Ranking variants of a minibinder against an MBL fold hydrolase

The target was a hydrolase from Alphaproteobacteria with the metallo-β-lactamase (MBL) fold. Its binding site consisted mostly of loops, with small contributions from helices and strands, and presented aromatic, aliphatic and charged side chains.

Target sequence: MLREVSNKDISLPGLFVTEPADLPFMQGVEVRSYLIKTDNGSIVIYNSPGLSQDKNAIVELGAPSALLMSHWHEAMYKAPELDVTAYVATSDLSQTRASMSGVVDLATYSGSNNAIEIISTPGHTAGFSMFLWTCGAHRVLFSGDMIWSHHNRWEAVVLDESNRQHYISSLETIAELDFDVLVPWVSMRGEQHTILSDKLSARHKILKIIERLKGDEVA

Starting sequence of the 63-residue minibinder: MLKKLVIDAKPSEAVKKRIRAFGAELGVEVEFDESAAPLTAGDPEKLLEAAILYAVRRYAASN

All structures and binding changes described here were predicted by computation, and none was observed in an experiment.

The starting binder engaged the site mainly through its third helix. Binder L47, L48 and A51 gathered around target F25, while binder Y54 lay among target M26, V157, L159 and V218. Farther along, binder R57 and R58 paired with target D160 and E155, respectively. Each design was made from the best one so far, called the reference, and compared with it. Edits always refer to binder residues.

The first design combined A41G/R58Q. In the second helix, A41 had only grazed target M76. R58 had rested against target H150 and hydrogen-bonded to it, while forming a salt bridge with E155 near the positive charge of R153. The pair was predicted to be harmful, and the start remained the reference. No reliable bound arrangement emerged, so the new contacts could not be read. Glycine may have loosened its helix, or glutamine may have covered the target less well than a larger side chain, but the two effects could not be separated.

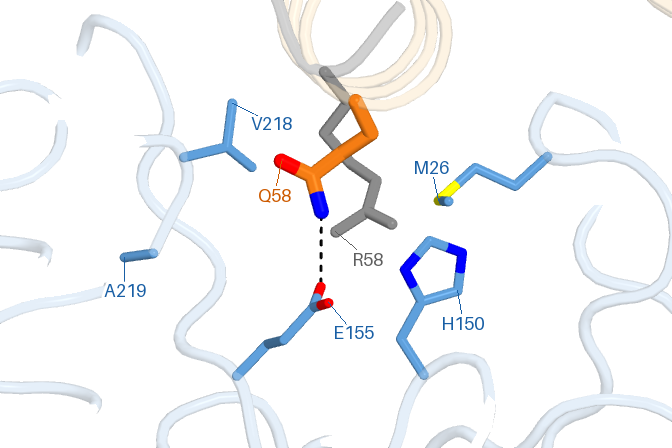
R58Q near target M26, H150 and E155, with the old side chain in gray, the new one in orange and target residues in blue. The close-ups each come from a single predicted structure, whose polar contacts are dashed; some don't hold up in repeat predictions, and the text doesn't count them.

S62D changed a serine near the end of the third helix that had no lasting contact with the target. It was predicted to be harmless but no improvement, and was not kept. The aspartate only brushed target H150. Elsewhere, binder Y54 lost its hydrogen bond to the backbone of target A156, and binder R57 came away from target V218. Position 62 probably lay too near the rim of the interface to matter much.

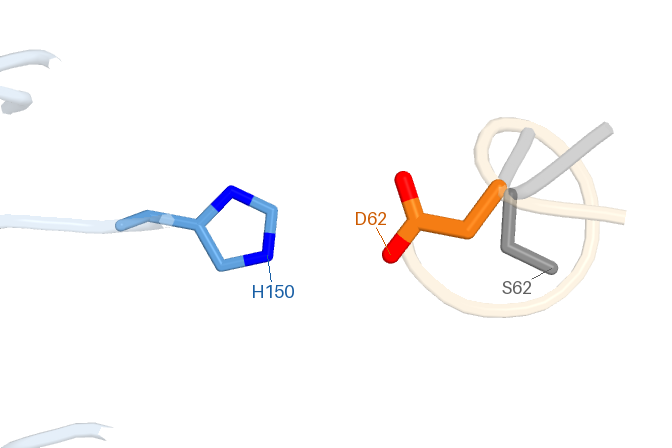
S62D beside target H150, with the old binder overlaid on the new pose.

T40S removed a methyl group from a second-helix threonine that had been in faint contact with target M76. The prediction was neutral, leaving the reference unchanged. Serine found no steady partner, and the hydrogen bond from binder Y54 to target A156 again disappeared. Apparently neither that bond nor the methyl group contributed much in this setting.

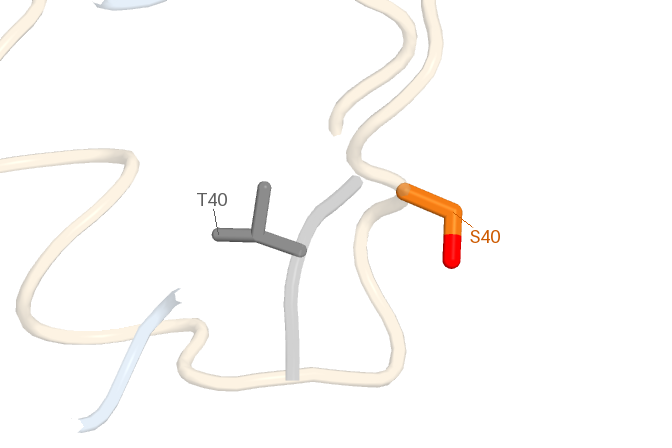
T40S, with the old binder overlaid on the new pose and no target residue near enough to draw.

R57F put an aromatic ring in place of the arginine that had formed a salt bridge with target D160 and leaned on V218. This edit was computed to be harmful and was dropped. The variant could not be placed on the target with confidence. A plausible reason was that arginine served both neighbors, offering a charge to the aspartate and a hydrocarbon stem to the valine, whereas phenylalanine had no charge to offer.

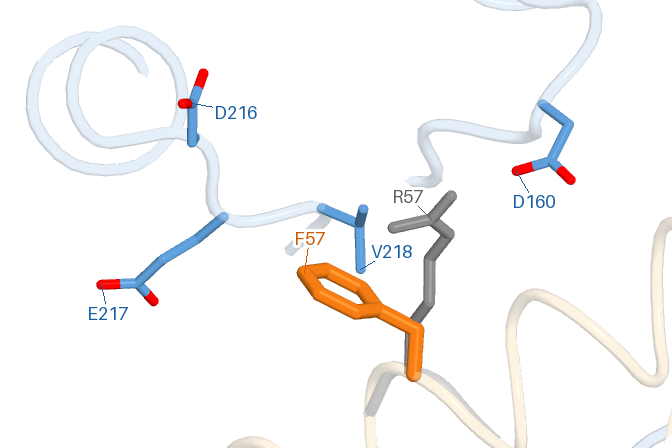
R57F, with the variant overlaid on the earlier design's pose, near target D160, D216, E217 and V218.

A50S added a hydroxyl to a third-helix alanine that had sat against target L159. The edit was predicted to be helpful, and this design became the reference. Serine kept the leucine contact and formed a hydrogen bond with target E161. It was probably small enough to fit the alanine's space while giving the nearby carboxylate a partner, a useful combination where a nonpolar patch meets a charged one.

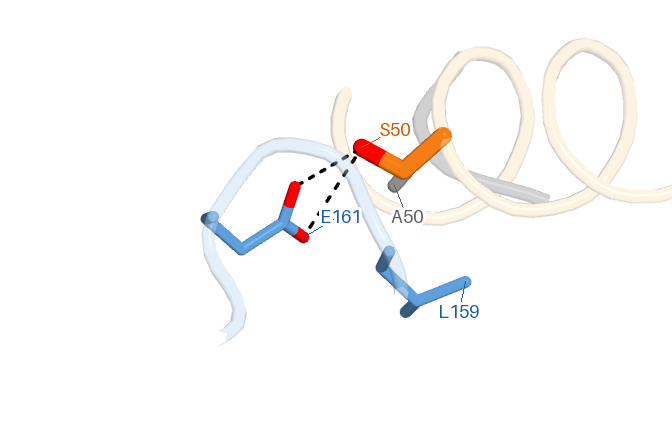
A50S with target L159 and E161.

I7V/L53K altered two residues at the margins of the interface. I7, on the first strand, had just reached target F25, and L53, on the third helix, had skimmed target D160. Together the edits were predicted to be helpful, and both joined A50S in the reference. V7 lightly touched target P24, while K53 formed a salt bridge with D160. Binder L39 also gained contact with target M76, and binder D8 stopped packing against target Q27. Replacing a nonpolar group beside an acid with a positive one seemed the likeliest source of the gain, although neither edit was tested alone.

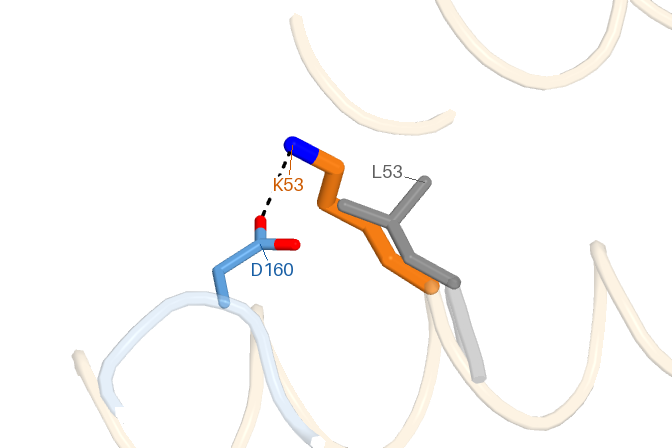
L53K beside target D160.

In P38F/K53A, the second-helix proline had rested on target P24, and the lysine had held the salt bridge with target D160. The predicted effect was harmful, so the reference stood. Neither new side chain kept a steady contact. Binder L39 also lost its packing against target F25, and binder Y54 and R57 lost theirs against V218. The missing charge pair could have explained the decline, but so could the removal of a rigid proline that may have positioned its neighbors.

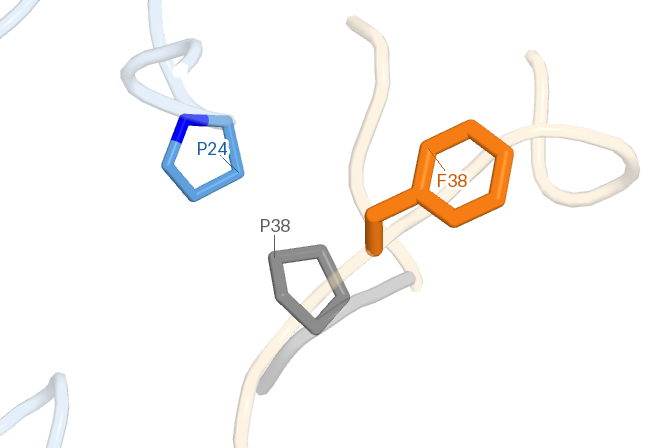
P38F near target P24.

S62D was then tried on the reference containing I7V/A50S/L53K, where S62 still had no steady partner. Once more it came out as harmless in the prediction, with no advantage to carry forward. This time the aspartate hydrogen-bonded to target H150. Binder A55 gained contact with target M26, and binder R58 shifted from target A219 to V218, while binder Y54 lost its contact with V218 and its bond to A156. The gains and losses may have cancelled, and an exposed hydrogen bond often adds little because water can satisfy the same groups.

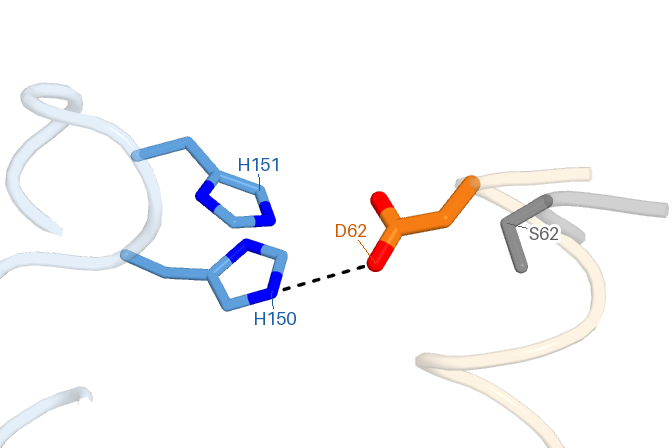
S62D with target H150 and H151.

D43I replaced a loop aspartate that had formed a salt bridge with target K78. The exchange was predicted to be helpful, and D43I entered the reference. Isoleucine gave up the charge pair and settled against target F25 and M76. Binder T40 took over from P38 against target P24, binder A55 met target M26, and binder L39 withdrew from F25 and M76. Covering these nonpolar target side chains with a branched hydrocarbon was probably worth more than a salt bridge to a flexible lysine.

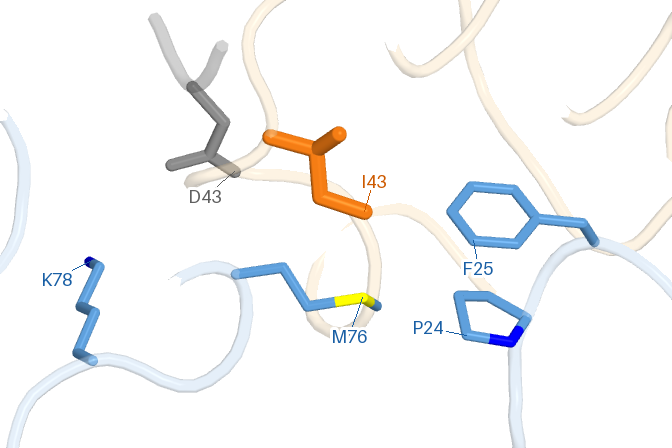
D43I among target P24, F25, M76 and K78.

G42L/P44I changed the loop residues on either side of that isoleucine. G42 had made only glancing contact with target K78, and P44 had lain against target W72. This design was predicted to be very harmful and was set aside. L42 found no stable contact, and I44 met target M76 instead of W72. Binder L39 lost target P24, although binder S50 regained a contact with target L159 that had lapsed in the reference. Glycine permits unusual backbone angles and proline restricts them, so replacing both may have disturbed the loop's shape. The share of each edit remained unknown.

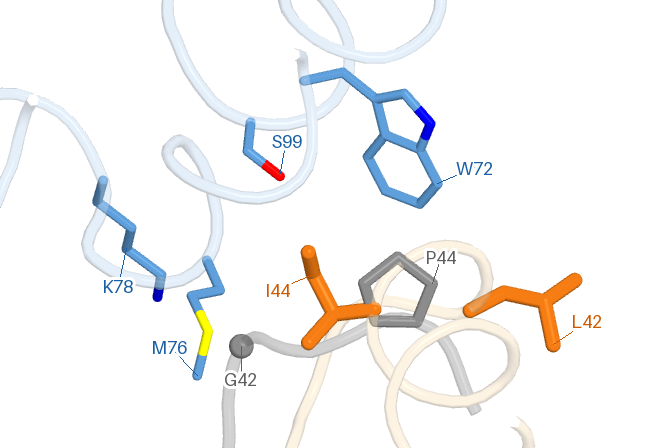
G42L/P44I with target W72, M76, K78 and S99.

K46R exchanged one positive residue for another early in the third helix, where the lysine had lain alongside target E161. Predicted binding was essentially unchanged, and the reference kept its lysine. Arginine preserved the packing and added a salt bridge with E161. The extra interaction brought no clear benefit, perhaps because pairing the charges only repaid the cost of removing water from them.

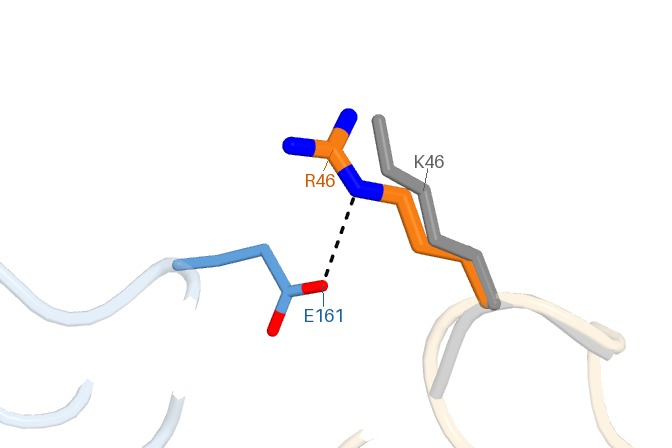
K46R beside target E161.

Y54I substituted a smaller, branched side chain for the tyrosine that had touched target M26, V157, L159 and V218 and hydrogen-bonded to the backbone of A156. A strongly harmful effect was predicted, and the tyrosine stayed. Of those partners, isoleucine retained only V218. Binder A55 also lost target M26, and binder R58 moved away from target A219 and R153, while binder S50 picked up L159. Isoleucine was probably too short to fill the pocket. Because earlier designs had lost the A156 bond without an evident penalty, the missing ring seemed more important than the missing hydroxyl.

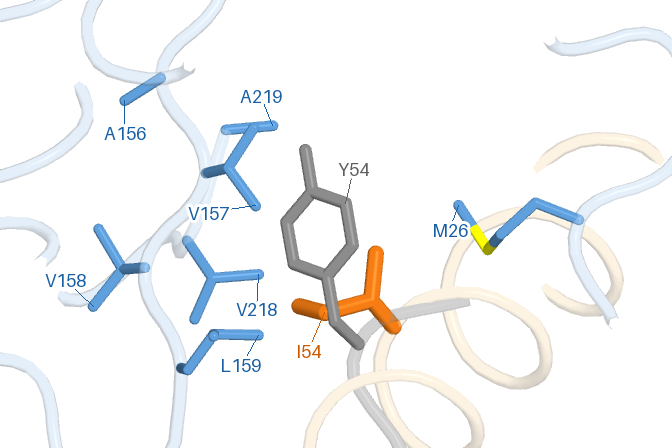
Y54I among target M26, A156, V157, L159 and V218.

V6I/A51G enlarged a first-strand valine that had brushed target Q27 and trimmed a third-helix alanine that had pressed on target F25. The combination was predicted to be harmless, without improving on the reference, and was not retained. I6 remained at the edge of Q27, and G51 kept only slight contact with F25. Binder S50 gained packing against target L159, while binder P44 lost it against W72. The alanine's methyl group appeared dispensable here, although compensation between the edits could not be excluded.

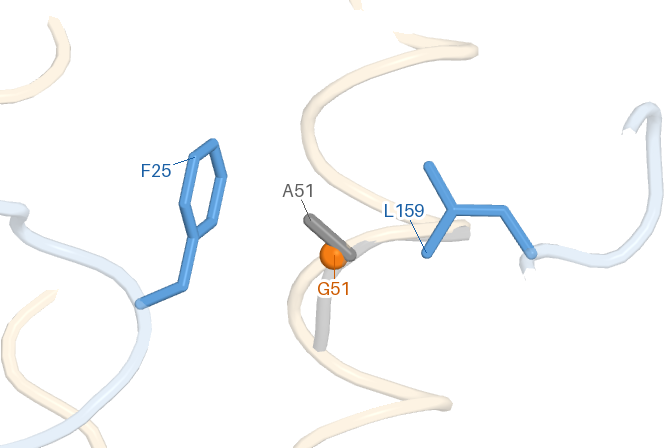
A51G with target F25 and L159.

L48Y introduced a phenol ring where a third-helix leucine had nestled against target F25. The computed outcome was harmful, so leucine was retained. Tyrosine still contacted F25, but binder L39 and T40 both came away from target P24. The local contact did not explain the result. One possibility was that the bulkier ring pushed the neighboring second helix out of position.

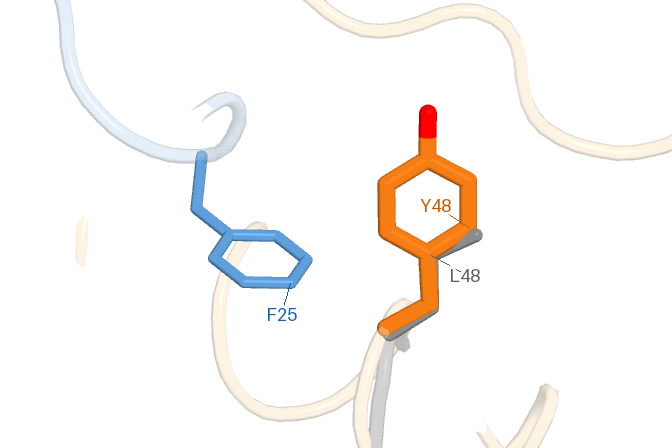
L48Y beside target F25.

R58F replaced the arginine that had hydrogen-bonded to target H150, paired with E155, touched A219 and sat close to the like-charged R153. This edit was predicted to be neutral, and the reference kept arginine. Phenylalanine lay against target M26, W148 and H150, while binder Y54 gained a hydrogen bond to target W148 and lost contact with V218. Aromatic packing and relief from charge repulsion may have balanced the lost polar interactions. The same substitution had been predicted to be harmful at position 57, which suggested that the adjacent arginines faced quite different surroundings.

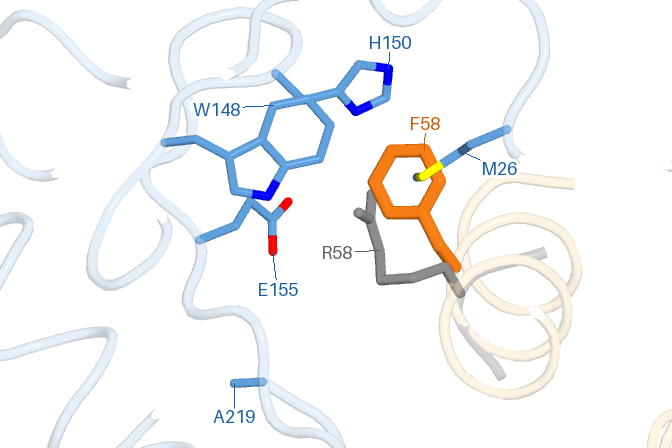
R58F with target M26, W148, H150, E155 and A219.

The best design overall carried I7V/D43I/A50S/L53K. It was predicted to bind far better than the start, and its interface was modelled with confidence.

Final sequence: MLKKLVVDAKPSEAVKKRIRAFGAELGVEVEFDESAAPLTAGIPEKLLESAIKYAVRRYAASN

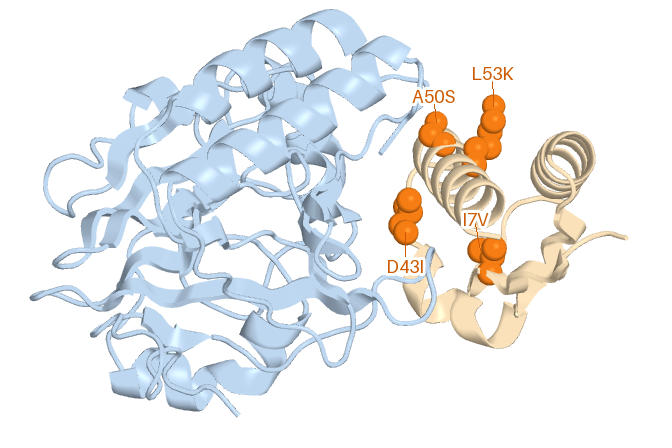
The whole final complex, with the target in pale blue, the binder in pale orange and the side chains that differ from the start as orange spheres.

Taken together, the predictions favored a binder that covered the target's nonpolar patches with side chains of suitable shape. That meant tyrosine at binder position 54 for the pocket of target M26, V157, L159 and V218, isoleucine at 43 for target F25 and M76, and leucine at 48 for F25. Binder L47 lay against target W72 and H73 but was never varied. Along the target's acidic loop, the predictions favored a small hydrogen-bond donor at binder position 50 for E161 and positive side chains at 53 and 57 for D160, although the evidence for 53 came only from paired edits. Position 58 accepted either arginine or phenylalanine, and extra polar contacts from 46 or 62 brought no clear gain.

The predictions argued against shrinking binder Y54 to isoleucine, placing tyrosine at 48 or phenylalanine at 57, and replacing the loop's G42 and P44 together with bulky hydrophobic residues. They also disfavored A41G/R58Q and P38F/K53A as pairs, without showing which edit in each was responsible.